# Editing a minibinder against a cyanobacterial Bro-N domain-containing protein

Target, a Bro-N domain-containing protein from Cyanophyceae (possibly one domain of it): MNIQVTPAIEVLNVDCMELKFQGHSLRYAGTAEDLKLVAEDLCLALRLSKTAWIKVPLEFRDLVRVYVGRHLQGLLIPEEVQTVNQNGIDYLMNNSANKRTALQFMKWFYEEALPSIRKKA

Starting binder, 77 residues: QESEEEEEERARREREMERELEALLRRLDPDVAEDFRRLVRLAREFGGGNFGIVLQTFIFLARVEVEEEEEEEEEEQ

Folding the sequences together gives this model.
């Protein structure tokens, strides 16, 4: 018996893409103009506590549902992840004790990350 | 919902931040300062957030660059 399950709802992982900053994986969704970065990924990339995003104002955060390929008995399980928008990214950079990394991130973000996101759109 | 007075005050603060940023950039190596100006233009074009907060970030990091350049000059003297 061949069991193949087609999702009844066409919810795809297409809105959760990946970038790399200094070896750190940064998952994102949206466009260059309306960007959402996974908050925990950004915290690790900036060498902050992975819970540092909790201090980011709520208006700069959004909870995003993703299907990340995790299987429980053959089913994709949606996962809710916190994201930060551009202002949330700025908040974390402004409050980073690791100023050198924050500067390197800012240069990479505007020179490489955002252009790359816009090109793939 | 922001009032007209709050909007005018925000605009005034942003102009003050732009002047502060330019003052910092004039203290940097010209090539580094031009990189910052290009990044500010990119940030404005992408339009992903409150520009006042974006400017605070540029000011913060420009100060880091000024401190780095001044430390290098002291070591070379």
């Amino acid at each position: 018996m061949n069991i193949q399950v087609t999702p009844a709802i066409e919810v795809l992982n297409v809105d959760c893409m990946e970038l790399k900053f200094q070896g750190h994986s940064l998952r994102y969704a949206g466009t260059a103009e309306d960007l959402k970065l996974v908050a925990e990924d950004l915290c690790l990339a900036l060498r902050l506590s992975k819970t540092a995003w909790i201090k980011v104002p709520l208006e700069f955060r959004d909870l995003v549902r993703v299907y990340v390929g995790r299987h429980l008995q053959g089913l994709l399980i949606p996962e809710e992840v916190q994201t930060v928008n551009q202002n949330g990214i700025d908040y974390l950079m402004n409050n980073s004790a690791n100023k050198r990394t924050a500067l390197q991130f800012m240069k990479w973000f505007y020179e490489e990350a955002l252009p790359s996101i816009r090109k793939k759109a | 919902q922001e009032s007209e007075e709050e909007e005018e005050e925000r605009a005034r603060r942003e102009r003050e931040m732009e002047r502060e940023l330019e003052a910092l950039l004039r203290r940097l190596d010209p090539d580094v300062a031009e990189d910052f100006r290009r990044l500010v233009r990119l940030a404005r074009e992408f339009g992903g957030g409150n520009f006042g907060i974006v400017l605070q970030t540029f000011i913060f990091l420009a100060r880091v660059e000024v401190e780095e350049e001044e430390e290098e000059e002291e070591e070379e003297q």

The site is mostly helical. The binder's second helix lies against target Met106, Lys107, Tyr110 and Glu111 and reaches toward Arg118, while its third helix runs from target Asn87 past Asp90 and Asn94 to Lys99, Leu103 and Met106.

Every structure and binding effect here comes from a computational prediction, with nothing measured. Each design is built from the best one so far, called the reference, and compared with it. Edits always refer to binder positions.

## p.Val54Ala

Binder Val54, in the third helix, only grazes target Gln86, Asp90 and Tyr110. Shortening it is predicted to be harmless, and the starting design remains the reference. Alanine still brushes target Asp90 and Tyr110, though some contacts elsewhere lapse. The valine's methyl groups probably contribute little in this setting.

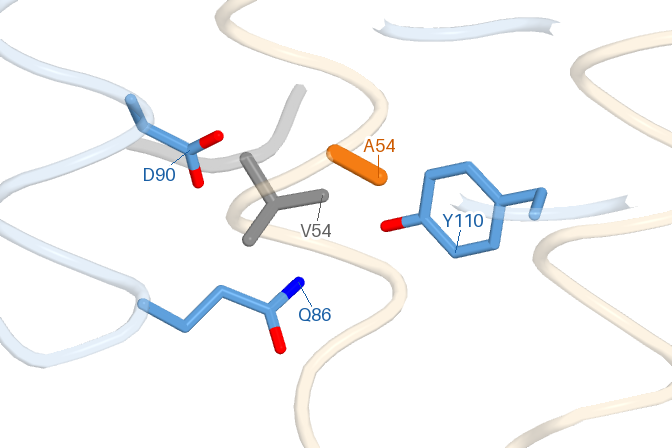
The p.Val54Ala edit beside target Gln86, Asp90 and Tyr110, with the old side chain gray, the new one orange and target residues blue. Dashes in these pictures mark polar contacts in a single prediction; the text follows the consensus of the predictions, so the two can differ.

## p.Ile53Ser

Next door, binder Ile53 rests against target Phe60, Asn87 and Asp90. Serine is also predicted to be harmless, but offers no gain and is not kept. It gives up that packing and hydrogen-bonds to target Asp90, so a polar contact may make up for the lost surface.

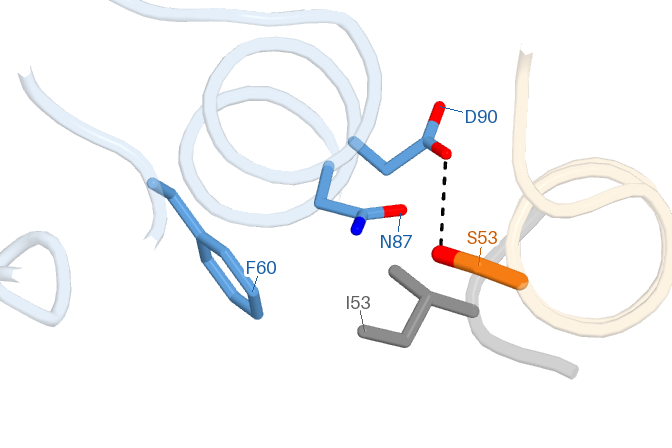
The p.Ile53Ser edit with target Phe60, Asn87 and Asp90.

## p.Phe58Ala and p.Glu65Gln

In the third helix, binder Phe58 packs against target Met106 and Tyr110, while Glu65 just reaches target Leu103. The pair is predicted to be harmful. No reliable binding arrangement emerges, so new contacts cannot be read. Removing the ring from a hydrophobic patch is the likelier cause, although the edits are not separated.

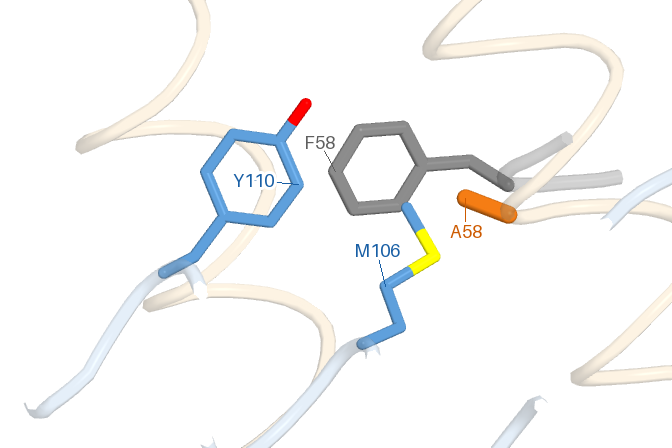
The p.Phe58Ala edit with target Met106 and Tyr110.

## p.Phe36Glu and p.Phe58Leu

Binder Phe36, from the second helix, shares target Met106 with binder Phe58. Replacing both is predicted to be very harmful, and the binder's placement becomes uncertain. A carboxylate is costly to bury against methionine, and leucine offers less surface than a ring; either could contribute.

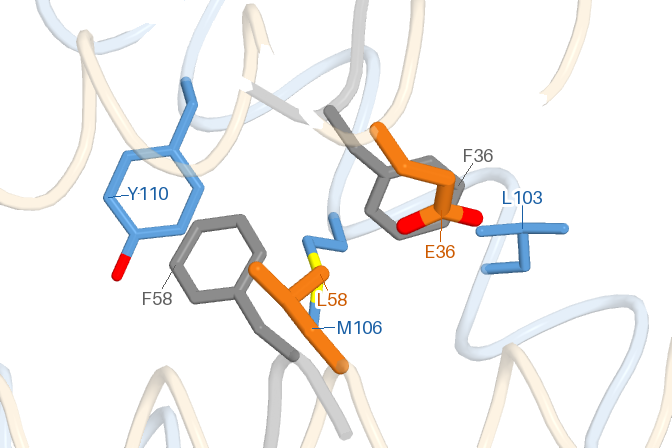
The p.Phe58Leu and p.Phe36Glu edits with target Leu103, Met106 and Tyr110.

## p.Asn50Leu and p.Phe58Ile

Binder Asn50, in the loop between these helices, makes a backbone hydrogen bond to target Asn87; binder Phe58 spans target Met106 and Tyr110. This combination is predicted to be harmful. Leu50 lies against target Gln86 without the hydrogen bond, and Ile58 holds target Met106 but loses Tyr110. Other binder residues pick up contacts on that patch, apparently without making up the losses.

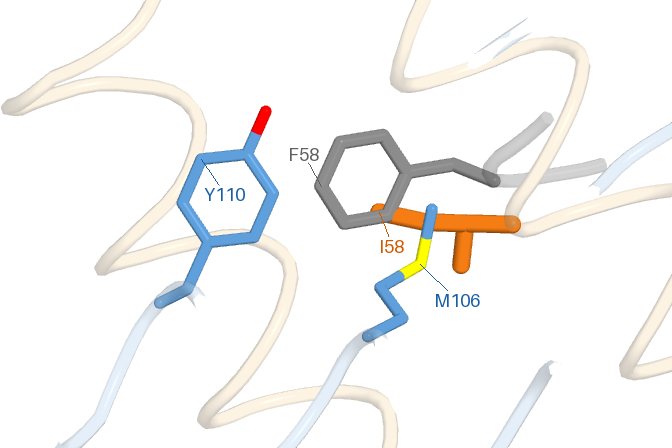
The p.Phe58Ile edit with target Met106 and Tyr110.

## p.Leu42Pro

Binder Leu42 sits in the second helix against target Tyr110. Proline here is predicted to be harmful, leaving no dependable model of the complex. It lacks the backbone NH that a helix uses for hydrogen bonding, so it may distort the helix as well as remove the leucine's packing.

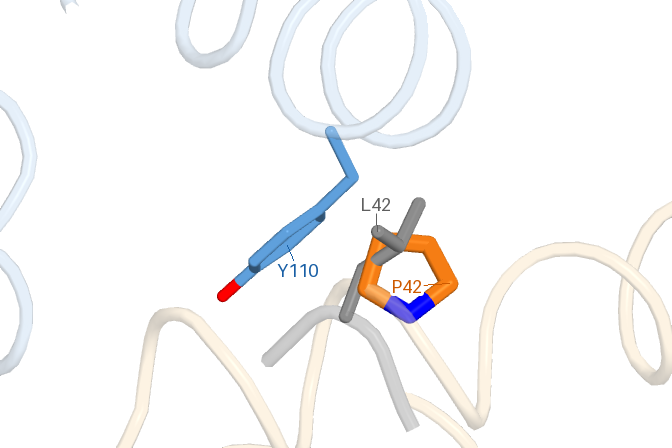
The p.Leu42Pro edit with target Tyr110.

## p.Gly48Ser and p.Glu65Met

Binder Gly48, in the loop, skims target Glu33, Gln86 and Asn87, and binder Glu65 skims target Leu103. Together the edits are predicted to be harmful. Met65 now packs against target Leu103, but Ser48 brushes only Glu33, and packing fades at binder Phe36, Ile53 and Phe60. The loop may need glycine's flexibility, though the methionine could also be responsible.

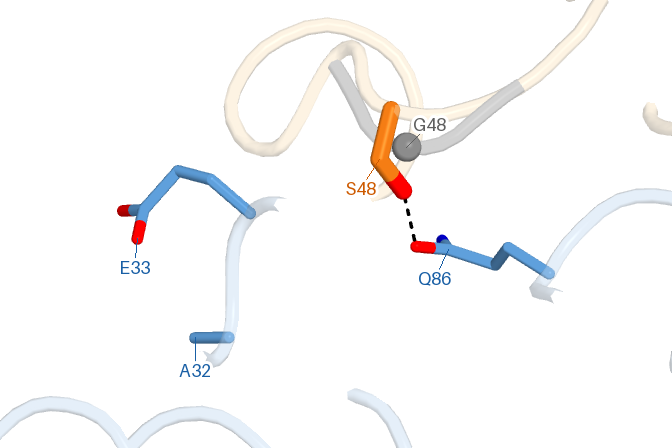
The p.Gly48Ser edit with target Ala32, Glu33 and Gln86.

## p.Phe46Gln

Late in the second helix, binder Phe46 nestles among target Ala32, Leu114, Pro115 and Arg118. Glutamine is predicted to be harmful, and the binder can no longer be placed with confidence. A flexible, polar amide is probably a poor substitute for a ring in this largely nonpolar pocket.

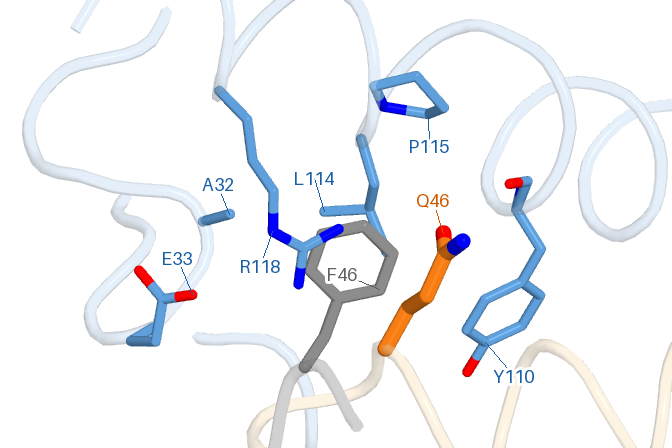
The p.Phe46Gln edit with target Ala32, Leu114, Pro115 and Arg118.

## p.Phe60Ile

The binder's own Phe60, in the third helix, lies against target Asn94 and Lys99. Isoleucine is predicted to be very helpful, and this design becomes the reference.

Ile60 keeps the same partners. Elsewhere, binder Glu45 gains a salt bridge to target Arg118 and binder Leu61 reaches target Lys99, although binder Arg38 comes close to the similarly charged target Lys107. The smaller side chain may let the helices settle better, but the contacts do not fully explain so large a gain.

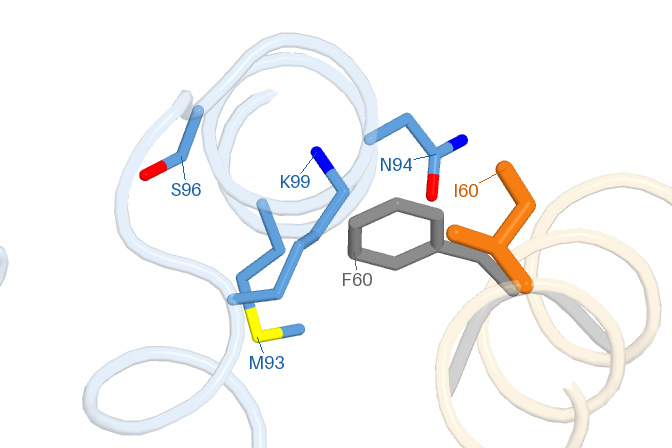
The p.Phe60Ile edit with target Met93, Asn94, Ser96 and Lys99.

## p.Val54Leu and p.Leu61Phe

Binder Val54 lightly touches target Gln86, Asp90 and Tyr110, while binder Leu61 fits among target Lys99, Ala102, Leu103 and Met106. Enlarging both is predicted to be very harmful. Leu54 presses on target Asp90 and Tyr110 and Phe61 keeps the leucine's partners, but binder Thr57 loses its hydrogen bond to target Asp90, and binder Phe36 leaves target Met106. The added bulk may wedge the surfaces apart.

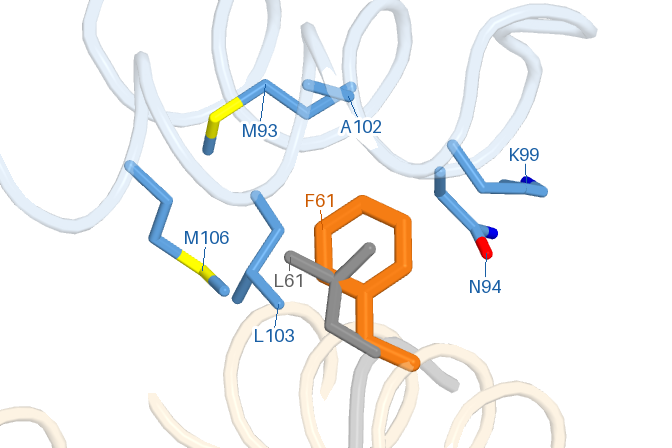
The p.Leu61Phe edit with target Lys99, Ala102, Leu103 and Met106.

## p.Leu39Ala and p.Glu45Ser

Along the second helix, binder Leu39 packs against target Lys107 and Glu111, and binder Glu45 pairs with target Arg118. The prediction for trimming both is very harmful, with no trustworthy bound structure. Alanine offers little packing and serine cannot form a salt bridge, but which loss matters more is unresolved.

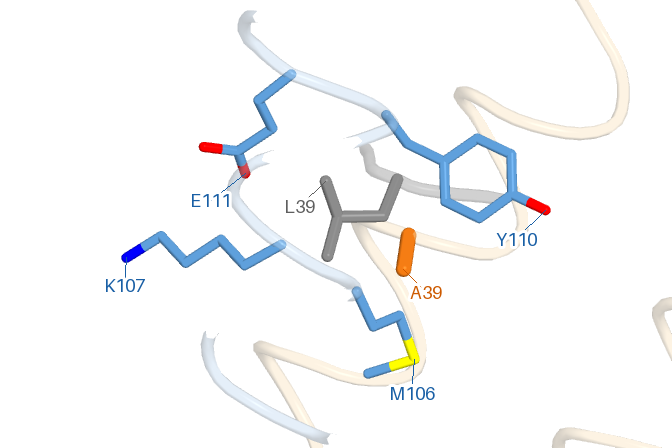
The p.Leu39Ala edit with target Met106, Lys107, Tyr110 and Glu111.

## p.Phe46Tyr and p.Asn50Tyr

Binder Phe46 fills the pocket of target Ala32, Leu114, Pro115 and Arg118, and the backbone of binder Asn50 bonds to target Asn87. Tyrosine at both positions is predicted to be very harmful. Those contacts survive, and Tyr50 adds packing on target Phe60, while binder Thr57 loses its hydrogen bond to target Asn94. Such modest changes do not readily explain the drop.

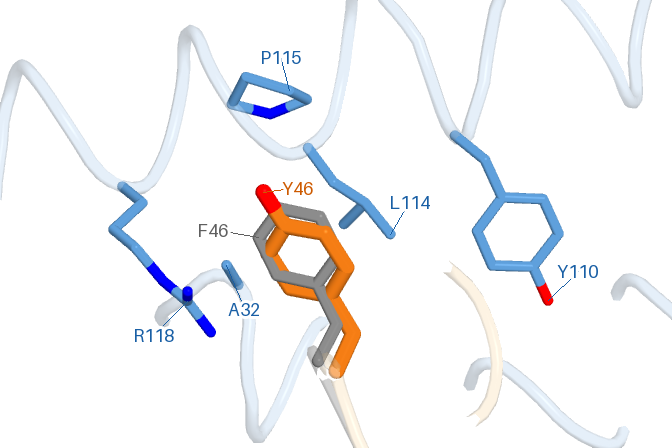
The p.Phe46Tyr edit with target Ala32, Leu114, Pro115 and Arg118.

## p.Phe46Tyr and p.Val54Ala

This design edits binder Phe46, in the same pocket, along with binder Val54, which grazes target Gln86, Asp90 and Tyr110. The result is predicted to be very harmful. Tyr46 loses target Ala32, Ala54 brushes only target Tyr110, and the bridge from binder Glu45 to target Arg118 disappears, as does some packing by binder Phe36 and Leu39. The alanine is tolerated in the starting design, but that need not hold alongside other edits.

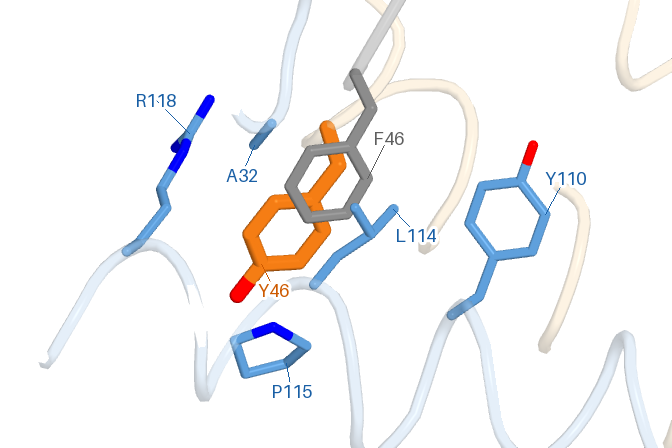
The p.Phe46Tyr edit with target Tyr110, Leu114, Pro115 and Arg118.

## p.Asp35Arg and p.Phe46Tyr

Binder Asp35, in the second helix, forms a salt bridge with target Lys107, and binder Phe46 occupies its pocket beside target Leu114. This pair is predicted to be helpful, and the design becomes the reference, carrying Arg35, Tyr46 and Ile60.

Arg35 bridges to target Glu111 and packs along target Lys107 despite their like charges, while binder Arg38 no longer sits close to that lysine. Tyr46 contacts target Ala32, Leu114 and Arg118, but not Pro115. Because the other Tyr46 designs fare badly, the arginine's reach is a plausible source of the gain, though neither edit is tested alone.

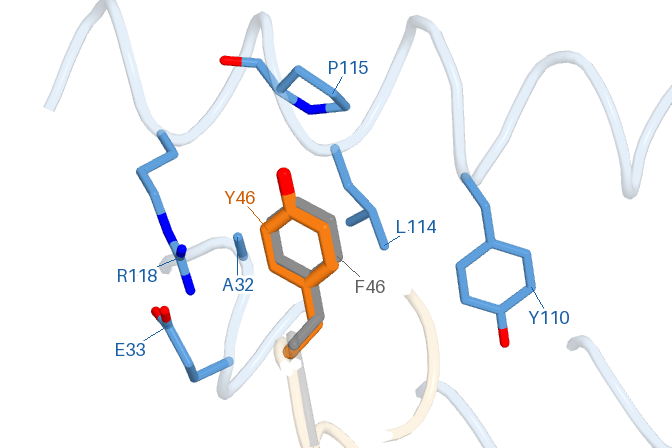
The p.Phe46Tyr edit with target Ala32, Leu114, Pro115 and Arg118.

## p.Arg35Ile and p.Ile60Val

Binder Arg35 lies along target Lys107 and pairs with Glu111; binder Ile60 touches target Asn94 and Lys99. Changing both is predicted to be harmful. Val60 keeps its partners and Ile35 still packs on target Lys107, but the salt bridge goes and binder Arg38 again approaches that lysine. Poorer charge pairing may be the cause, though valine's smaller surface could matter too.

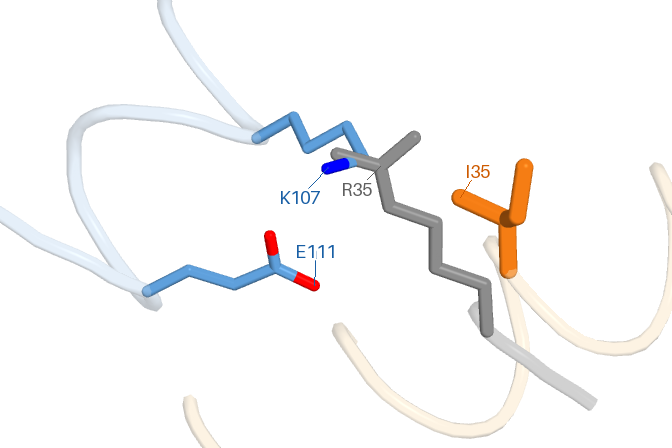
The p.Arg35Ile edit with target Lys107 and Glu111.

## p.Leu39Glu and p.Leu42Met

Binder Leu39 rests on target Lys107 and Glu111, and binder Leu42, a turn along, on target Tyr110. These replacements are predicted to be very harmful, and the model finds no convincing way to seat the binder. Glu39 would bring negative charge into a packed spot beside target Glu111, which seems more disruptive than the methionine, although the pair cannot show this.

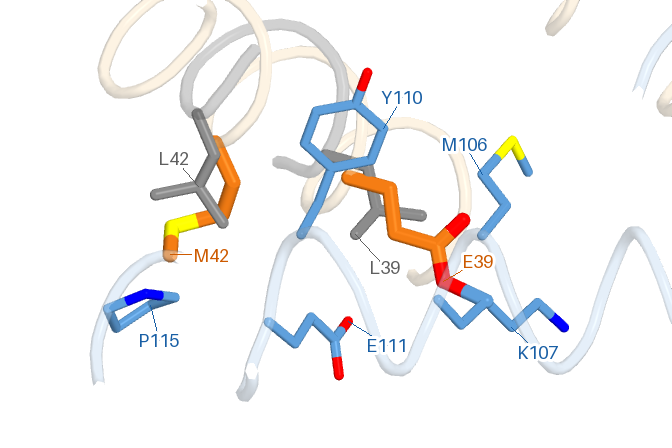
The p.Leu39Glu and p.Leu42Met edits with target Lys107, Tyr110 and Glu111.

## p.Phe36Tyr

In the reference, binder Phe36 contacts target Leu103 and Met106. Adding a hydroxyl is predicted to be harmless, with no gain, so phenylalanine stays. Tyr36 keeps target Met106 and trades Leu103 for Lys107, suggesting that either ring can cover this spot.

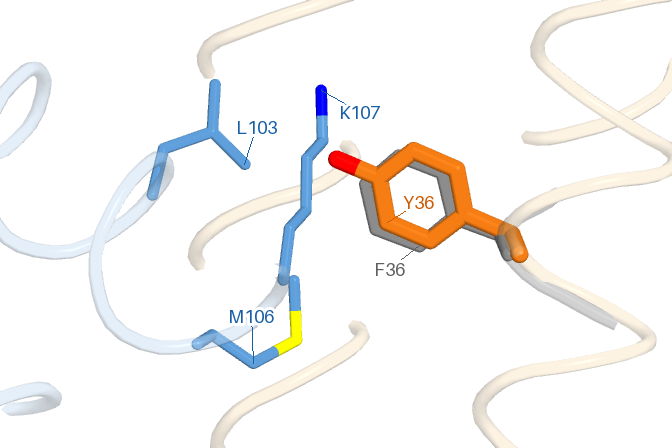
The p.Phe36Tyr edit with target Leu103, Met106 and Lys107.

## p.Ile53Gly and p.Phe58Gln

Binder Ile53 lies on target Phe60, Asn87 and Asp90, and binder Phe58 on target Met106 and Tyr110. The two edits are predicted to be very harmful, leaving the bound arrangement in doubt. Serine's earlier tolerance at position 53 casts suspicion on the lost ring, but glycine may also loosen the helix.

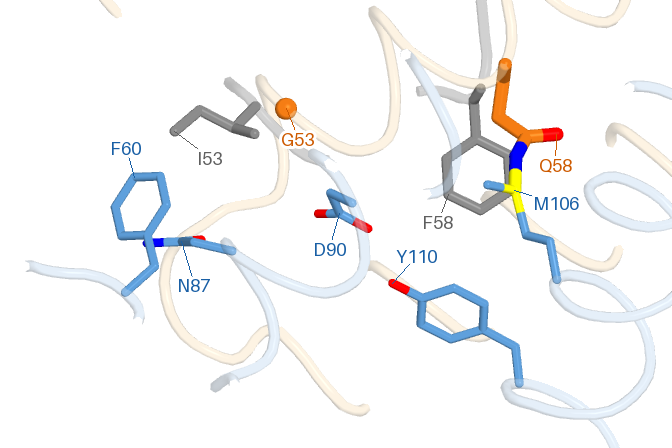
The p.Ile53Gly and p.Phe58Gln edits with target Phe60, Asn87, Asp90, Met106 and Tyr110.

## What this target wants from a binder

The best design carries p.Asp35Arg, p.Phe46Tyr and p.Phe60Ile. It has a confidently modelled interface and is predicted to bind far better than the start.

Its sequence: QESEEEEEERARREREMERELEALLRRLDPDVAERFRRLVRLAREYGGGNFGIVLQTFIILARVEVEEEEEEEEEEQ

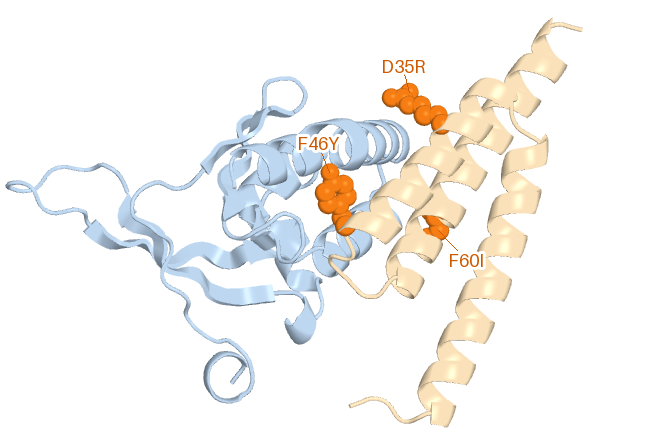
The whole final complex, with the target pale blue, the binder pale orange and the side chains that differ from the start as orange spheres.

The predictions favor a hydrophobic center over target Leu103, Met106 and Tyr110, built from binder Phe58, Leu42, Leu61 and a ring at position 36, with Leu39 alongside. Every design that replaces Phe58 fares worse, though each carries a second edit. The pocket by target Leu114 suits an aromatic at binder position 46, with tyrosine faring well only alongside Arg35. Against target Asn94 and Lys99, isoleucine at binder position 60 is strongly favored over phenylalanine, the clearest single-edit gain.

Around that center, the favored design pairs binder Arg35 with target Glu111, binder Glu45 with target Arg118 and binder Glu68 with target Arg100. Binder Thr57 hydrogen-bonds to target Asp90 and Asn94, and the loop retains Gly48 and Asn50. Binder positions 53 and 54 accept serine and alanine respectively, at least singly in the starting design.

The predictions argue against proline at binder position 42 and glutamine at 46. Less certainly, because the evidence comes from paired edits, they also discourage acidic residues at 36 or 39 and extra bulk at 54 and 61 together.